# Shaping a helical minibinder against a DUF7669 protein

This site poses a problem of mixed chemistry: nonpolar side chains lie among charged groups and exposed backbone, spread over strands and loops. A binder has to cover the greasy patches while supplying partners for the polar atoms it removes from water.

The target is a DUF7669 domain-containing protein from Bacillales: MDKKNRTSCRDEMLQVVKQLVKTKGKNEFSAQEVLDEMRSAGTSYKESTIRTHLTSKCCVGTKQHHQTVYDDYARIGHGLYALVHLSDAM

The starting design is a 76-residue minibinder: MSFEELKRFLEGLSASELERYMREGARRIQEIAEREVREYEARGDEAGAEEAWRRARELFQEMSWRILREAEAREQ

The predicted pose of the binder on its target:
């Protein structure tokens, strides 16, 4: 029964990213930073799942990228991401 | 549209309008940045491409911090 109440990859990632941004004092992070923090927190999600969530499923896309499901993150540089809704982290 | 045109448009929004616009604003910033980077890279101008991304980061962070500062002020 415990498995039915597991935090989703999206929700685990949001929790980790909010803490990461707060700790850094900067709304900016890489995929590797997210991966490292999720692993440190004990995630069971695979690297490929985490990367796909950050770079596509949960990232705001252009019209040419139709994979966005959630607007949690935006790409702000080469390999750099940010929370779209920063007030939620603070 | 250019970074400057987008910046002027965003500066004209209230913080609450800006917050509602954040998804589209982020998309627009990314679109402009990717276009300029593509143009700079086509000319072999790596420094120009990095500057376009820096301007994108700067604009995005300015929007984010405006919203946060307004939220803090309302806590008064």
């Amino acid at each position: 029964m415990d498995k039915k109440n597991r935090t989703s990859c999206r929700d685990e990632m949001l929790q980790v990213v909010k803490q990461l941004v707060k700790t850094k004092g900067k709304n900016e992070f890489s995929a590797q930073e997210v991966l490292d923090e999720m692993r440190s927190a004990g995630t069971s999600y695979k690297e490929s799942t985490i990367r796909t969530h950050l770079t596509s499923k949960c990232c705001v896309g252009t019209k040419q990228h139709h994979q966005t499901v959630y607007d949690d993150y935006a790409r702000i540089g080469h390999g750099l991401y940010a929370l779209v809704h920063l007030s939620d982290a603070m | 549209m250019s970074f400057e045109e987008l910046k002027r448009f965003l500066e004209g929004l209230s913080a609450s309008e800006l917050e509602r616009y954040m998804r589209e604003g982020a998309r627009r910033i990314q679109e402009i940045a990717e276009r300029e980077v593509r143009e700079y890279e086509a000319r072999g101008d790596e420094a120009g491409a990095e500057e376009a991304w820096r301007r994108a980061r700067e604009l995005f962070q300015e929007m984010s911090w405006r919203i946060l500062r307004e939220a803090e002020a309302r806590e008064q």

Every structure and outcome here is computed, and none has been measured in a laboratory. Each round makes changes to the parent, the best binder so far. Helix numbers refer to the binder.

## Round 1: Q30W/R57L

Binder Gln30 in helix 2 touches target Thr62, and binder Arg57 in helix 3 lies against target Ile76 and Leu80. What happens when both become hydrophobic?

Prediction: The changes are expected to hurt greatly. No reliable binding pose emerges, so crowding by tryptophan and loss of arginine's polar tip are only possible explanations.

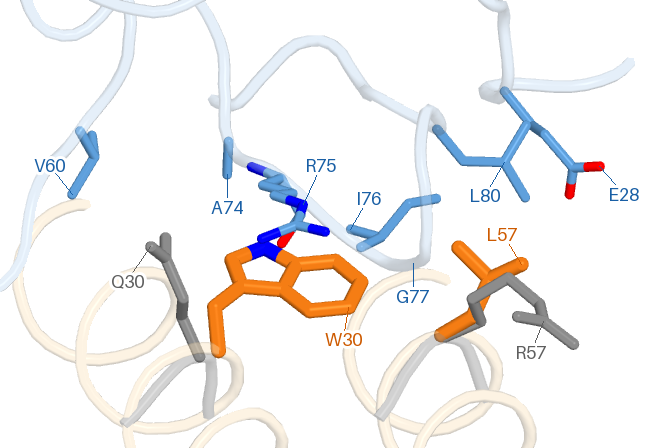
Q30W/R57L laid onto the parent's pose near target Val60, Ile76 and Leu80, with old side chains gray, new ones orange and target residues blue. These views use one predicted model apiece and draw its polar contacts as dashes; the description keeps to bonds found in a majority of the models.

## Round 2: R57K/W65F

Binder Arg57 covers target Ile76 and Leu80, while binder Trp65 grazes target Met90. How do conservative replacements fare?

Prediction: Predicted affinity decreases. Lys57 keeps target Ile76 and forms a salt bridge with Glu28 but leaves Leu80, and Phe65 finds no lasting partner. Binder Gln61 loses its hydrogen bond to the target Asn27 backbone. These losses may outweigh the new charge pair.

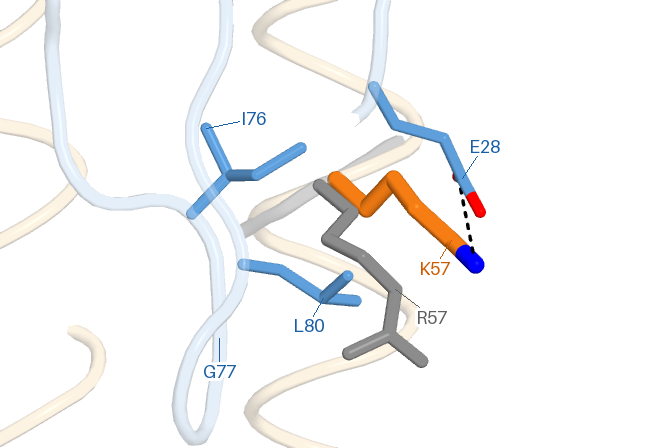
R57K beside target Glu28, Ile76 and Leu80.

## Round 3: W53Y/F60I

In helix 3, Trp53 rests on target Arg75, Ile76 and Gly77, and binder Phe60 on target Ala74, Ile76, Ala82 and Leu83. Can smaller side chains serve?

Prediction: The variant is far inferior by the score and cannot be placed confidently. Tyrosine and branched isoleucine may cover these strands poorly.

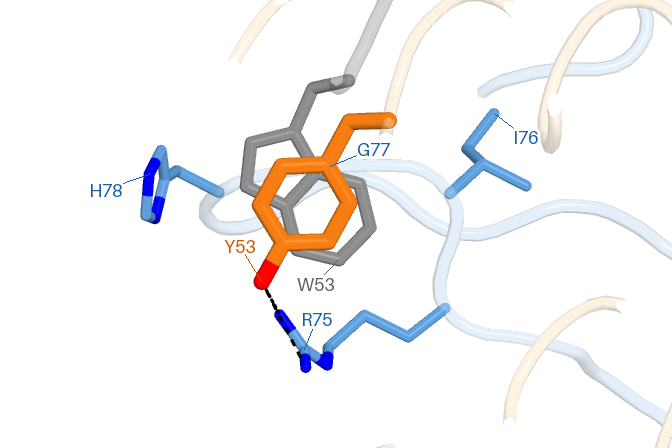
W53Y beside target Arg75, Ile76 and Gly77.

## Round 4: F60K/Q61H/L68F

Along helix 3, Phe60 covers the target's nonpolar strand patch, Gln61 bonds to the target Asn27 backbone, and Leu68 meets target Met90. What follows from replacing all three?

Prediction: Binding is predicted to weaken sharply, with no dependable pose. Burying lysine's charge is a plausible cost, though its effect is not isolated.

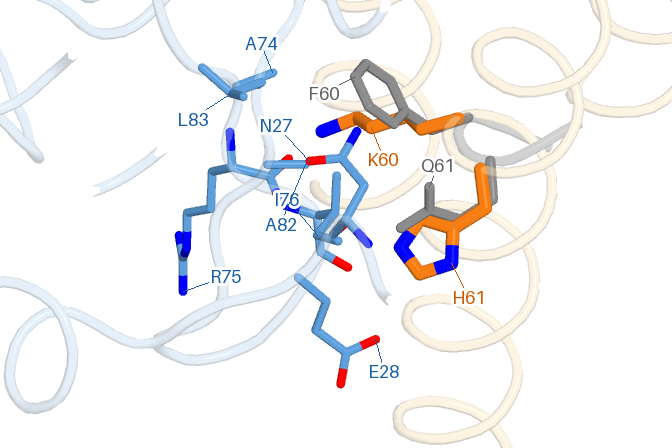
F60K/Q61H laid onto the parent's pose near target Asn27, Ile76 and Ala82.

## Round 5: R27D/W65I

Binder Arg27 in helix 2 leans on target Val60, and binder Trp65 skims target Met90. What do a charge reversal and a smaller hydrophobe do?

Prediction: They are expected to hurt. The pose is uncertain, but short, acidic aspartate would plausibly cover valine less well than arginine's long stem.

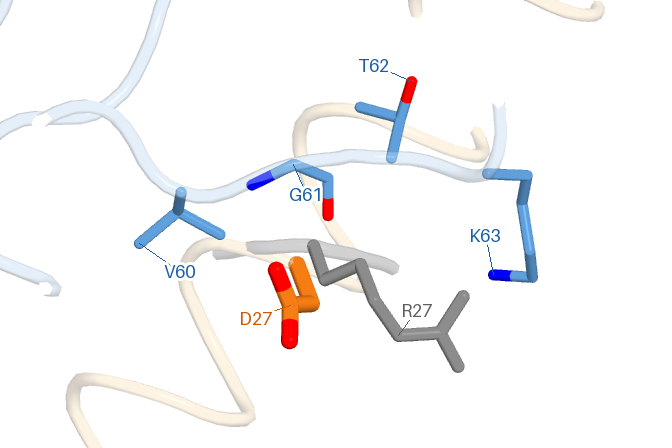
R27D near target Val60, Gly61 and Thr62.

## Round 6: R23Y/A26Y/R57W

Binder Arg23 forms a salt bridge with target Asp71, binder Ala26 brushes target Ala74, and binder Arg57 meets target Ile76 and Leu80. Do aromatic rings suit these places?

Prediction: Predicted affinity decreases steeply, and no clear pose forms. The change removes a charge pair and adds bulk that may hold the helices off the target.

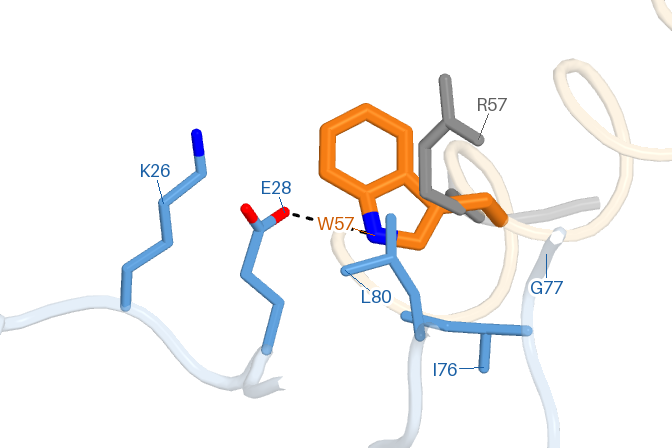
R57W near target Glu28, Ile76 and Leu80.

## Round 7: R27H/W65M/L68A

Binder Arg27 contacts target Val60, while binder Leu68 and, faintly, Trp65 reach target Met90. What if all three shrink?

Prediction: The design is inferior by the score. His27 bonds to the target Gly61 backbone, Ala68 still reaches target Met90, and Met65 has no stable contact. Target Val84 trades binder Met22 for Ala26. Uncovering target Val60 may contribute.

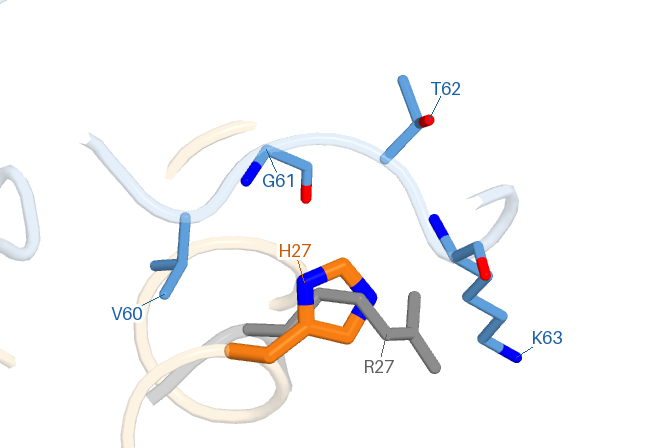
R27H beside target Val60 and Gly61.

## Round 8: Q30R/W53Y/F60Y

Binder Gln30 touches target Thr62, and binder Trp53 and Phe60 both meet target Ile76. How do an arginine and two tyrosines compare?

Prediction: They are expected to hurt badly, leaving no trustworthy pose. One possible cost is Tyr60's hydroxyl, which could lack a partner on the nonpolar patch.

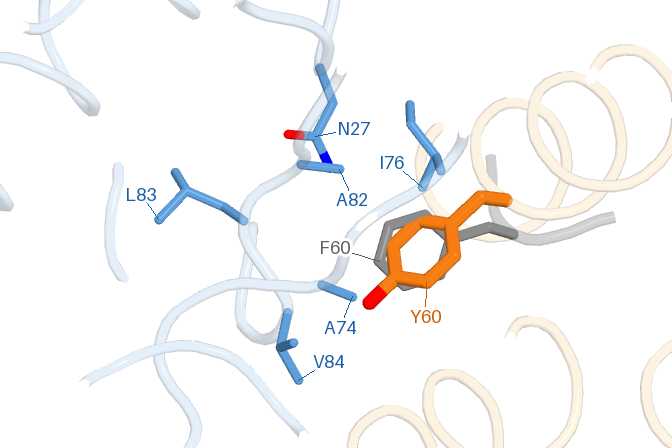
F60Y near target Ala74, Ile76 and Ala82.

## Round 9: R23F/Q30F/S64P

Binder Arg23, Gln30 and Ser64 contact target Asp71, Thr62 and Leu86, respectively. What comes of making them nonpolar?

Prediction: Binding is predicted to weaken greatly, and the pose is unresolved. Proline lacks a backbone hydrogen-bond donor and may distort helix 3, while Phe23 cannot keep the salt bridge.

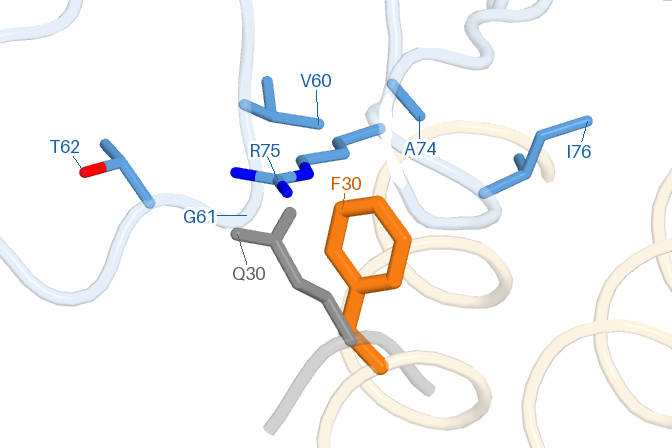
Q30F near target Val60, Thr62 and Ala74.

## Round 10: A26Y/E31Q

In helix 2, Ala26 and Glu31 only brush the target, at Ala74 and Thr62 respectively. What do a ring and a neutral amide bring?

Prediction: The variant is far inferior by the score, with no convincing pose. A lightly touching alanine need not have spare room, and tyrosine may not fit.

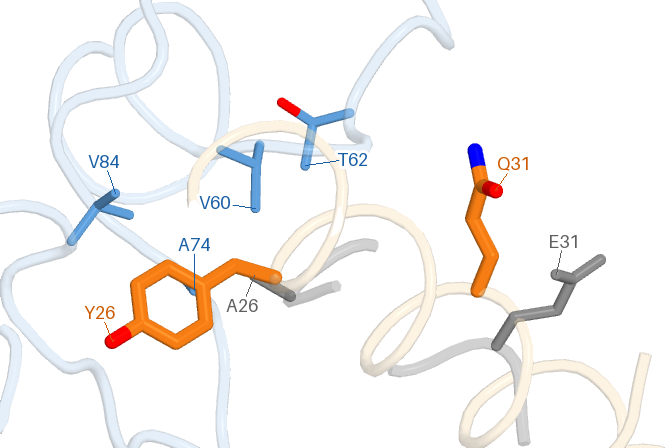
A26Y/E31Q near target Thr62, Ala74 and Val84.

## Round 11: A15P/F60M/L68M

Binder Ala15 has no regular target contact, Phe60 covers the target's strand patch, and Leu68 meets target Met90. How do a proline and two methionines fare?

Prediction: Predicted affinity increases greatly, and this becomes the parent. Met60 rests on target Ile76 and Ala82, Met68 grazes target Val21, Gly25 and Leu86, and Pro15 stays unengaged. Binder Glu19, Met22 and Ala26 gain target Ser87, Leu86 and Val84, respectively, while binder Ser64 leaves Leu86. Flexible methionines may let the helices settle better, but no single change can be credited.

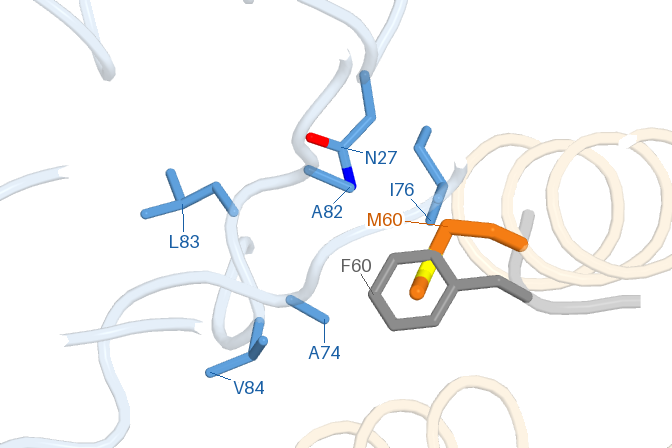
F60M beside target Ile76 and Ala82.

## Round 12: M22F/R28A/E31L

In helix 2, Met22 lies on target Val84, His85 and Leu86, while binder Arg28 and Glu31 lack steady target partners. What if this helix becomes more hydrophobic?

Prediction: Binding is predicted to strengthen, and all three changes carry forward. Phe22 covers target Val84 and Leu86, Leu31 reaches target Val60, and Ala28 remains uninvolved. Binder Arg27 gains a salt bridge with target Asp71 as binder Arg23 stops resting there, and binder Ile67 meets target Leu86. Better nonpolar coverage probably contributes.

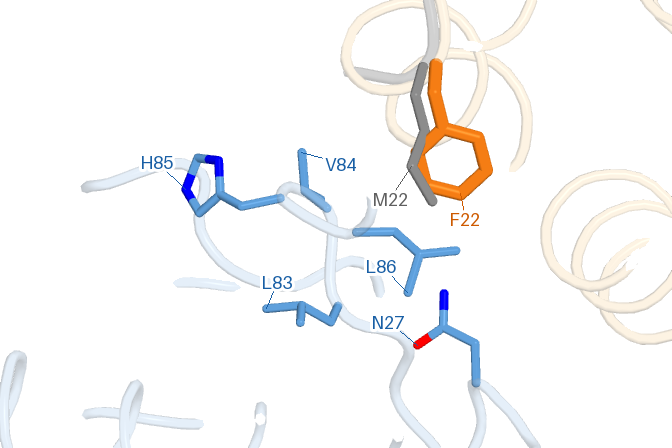
M22F beside target Val84, His85 and Leu86.

## Round 13: F22W/Q61D/S64Q

Binder Phe22 covers target Val84 and Leu86. Binder Gln61 now touches target Lys26, and binder Ser64 hydrogen-bonds to target Asn27. What do two larger residues and an acid do?

Prediction: They are expected to hurt greatly. Trp22 and Gln64 both bond to the target Val84 backbone, and Asp61 skims target Asn27. However, the binder shifts and its Arg27 salt bridge breaks, suggesting that the new bonds come at the expense of overall fit.

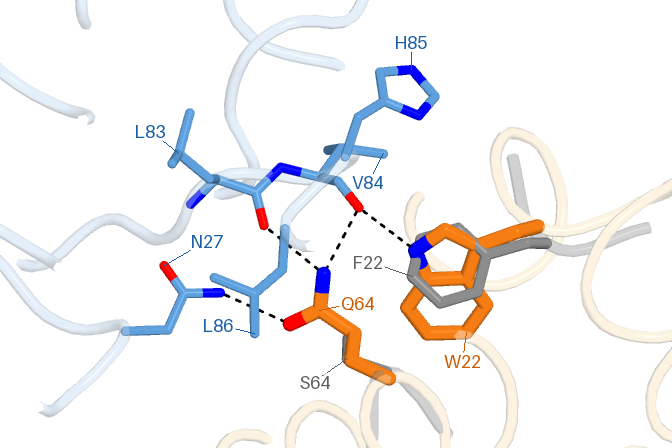
S64Q/F22W near target Asn27, Leu83 and Val84, with the parent laid onto the new pose.

## Round 14: R27M/S64N

Binder Arg27 touches target Val60 and pairs with Asp71, while binder Ser64 bonds to target Asn27. Can methionine and asparagine fill these roles?

Prediction: Predicted affinity decreases sharply, and no reliable pose remains. Methionine cannot form the salt bridge, and asparagine may not match serine's bonding geometry.

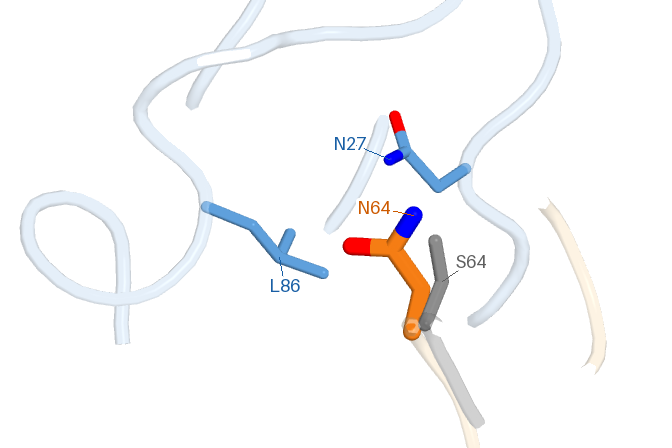
S64N laid onto the parent's pose near target Asn27 and Leu86.

## Round 15: E34T/Q61D/S64Y

Binder Glu34 grazes target Arg75, while binder Gln61 and Ser64 meet target Lys26 and Asn27. How do two shorter side chains and a ring compare?

Prediction: The result is far inferior by the score. Thr34 loses contact, Asp61 bonds to the target Asn27 backbone, and Tyr64 touches target Val21, Asn27 and Leu86. Binder Gln30 loses target Ala74 and its bond to the Arg75 backbone, so a loosened helix 2 may offset the local gains.

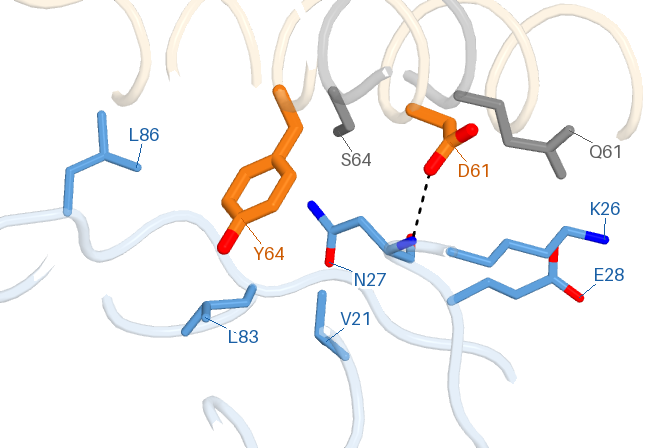
S64Y/Q61D near target Val21, Asn27 and Leu86.

## Round 16: L31M/S64G

Binder Leu31 rests on target Val60, and binder Ser64 bonds to target Asn27. What does added flexibility do?

Prediction: It is predicted to weaken binding greatly, with no settled pose. Glycine removes the bonding hydroxyl and may destabilize helix 3, although Met31 could also contribute.

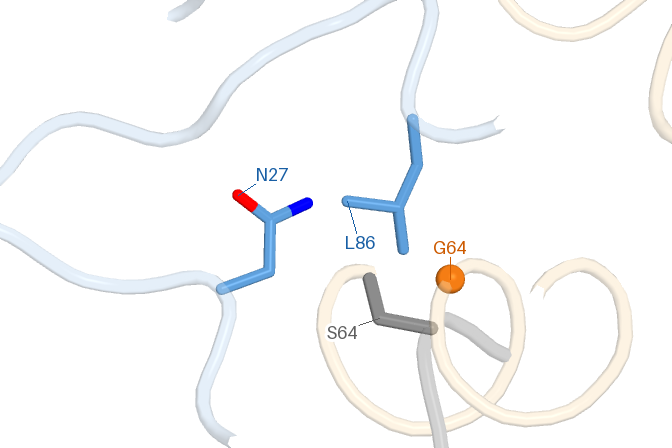
S64G near target Asn27 and Leu86.

## Round 17: Q30T/R57Y/S64T

Binder Gln30 bonds to the target backbone at Val60 and Arg75, binder Arg57 to that at Ile76, and binder Ser64 to target Asn27. Do hydroxyl-bearing replacements suit them?

Prediction: Predicted affinity decreases greatly. Thr30 keeps only the Arg75 bond, Tyr57 bonds to target Glu28 instead, and Thr64 keeps its bond. Binder Gln61 loses target Lys26, and binder Met68 loses target Gly25 and Met90. Branching at position 64 may disturb this end of helix 3.

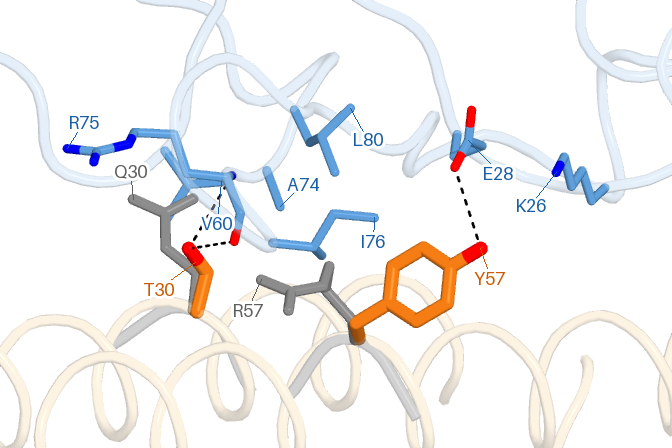
Q30T/R57Y near target Glu28, Arg75 and Ile76.

## Round 18: F22W/M68F

Binder Phe22 covers target Val84 and Leu86, and binder Met68 spans target Gly25, Lys26, Leu86 and Met90. What happens with bulkier aromatics?

Prediction: The pair is expected to hurt severely. Trp22 keeps both partners, but Phe68 retains only target Met90. A rigid ring may follow this surface less well than methionine.

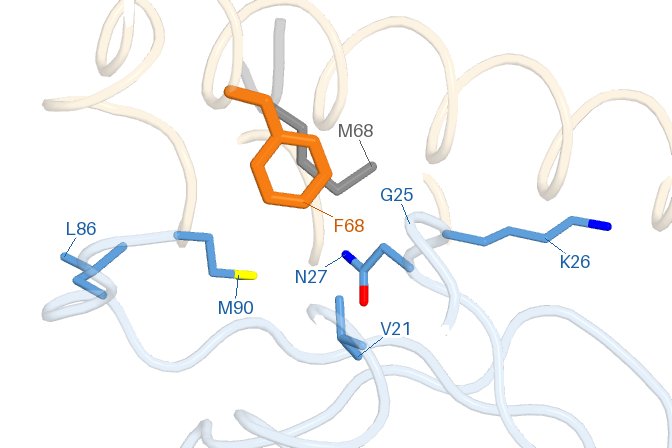
M68F near target Gly25, Leu86 and Met90.

## Round 19: R27K/Q30S

Binder Arg27 meets target Val60 and Asp71, and binder Gln30 bonds to the target backbone at Val60 and Arg75. How do smaller polar residues fare?

Prediction: The design is superior by the score, and both changes are kept. Lys27 retains target Val60 and the Asp71 salt bridge while adding Val84. Ser30 keeps target Ala74 and the Arg75 backbone bond, and binder Glu34 gains a salt bridge with target Arg75. Shorter side chains may let helix 2 sit closer.

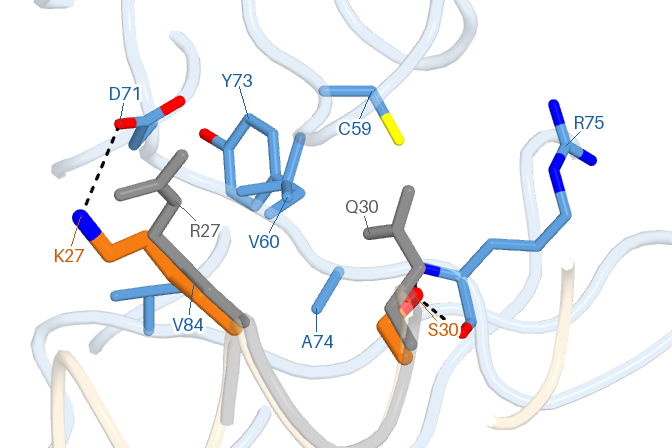
R27K/Q30S near target Val60, Asp71, Arg75 and Val84.

## What the predictions favor

The best design overall combines rounds 11, 12 and 19, carrying A15P/M22F/R27K/R28A/Q30S/E31L/F60M/L68M. It is far superior to the start by the score, and its interface is modelled with confidence.

Final sequence: MSFEELKRFLEGLSPSELERYFREGAKAISLIAEREVREYEARGDEAGAEEAWRRARELMQEMSWRIMREAEAREQ

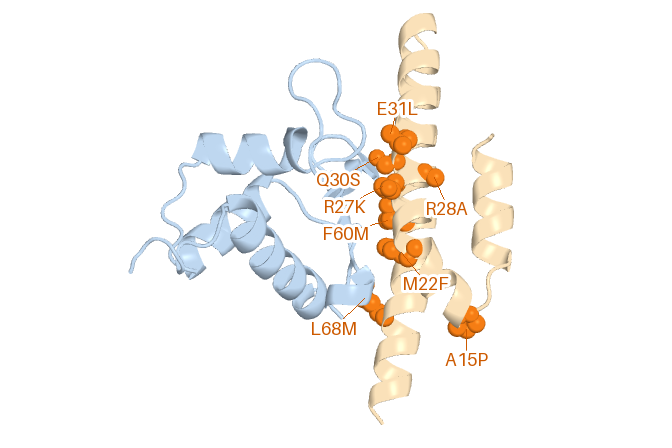
The final complex, with the target pale blue, the binder pale orange and side chains that differ from the start as orange spheres.

Because changes always come in groups, preferences at single positions are inferences. On helix 2, the predictions favor hydrophobic Phe22 over target Val84 and Leu86, and Leu31 over target Val60. Polar binder residues complete this face: positive Lys27 pairs with target Asp71, small Ser30 bonds to the target Arg75 backbone, and negative Glu34 pairs with that arginine's side chain.

On helix 3, they favor broad Trp53 and long Arg57 around target Ile76, flexible Met60 on target Ile76 and Ala82, and the small hydroxyl of Ser64 at target Asn27. Nonpolar binder Ile67, Met68 and Ala71 together cover target Leu86 and Met90.

The predictions disfavor designs with rings at binder positions 26, 30 or 68, tryptophan at 22, lysine at 60, or no positive charge at 27. Every variant replacing binder Trp53, Arg57 or Ser64 also falls behind its parent, sometimes despite new hydrogen bonds, so each added contact should be weighed against what the rest of the interface loses.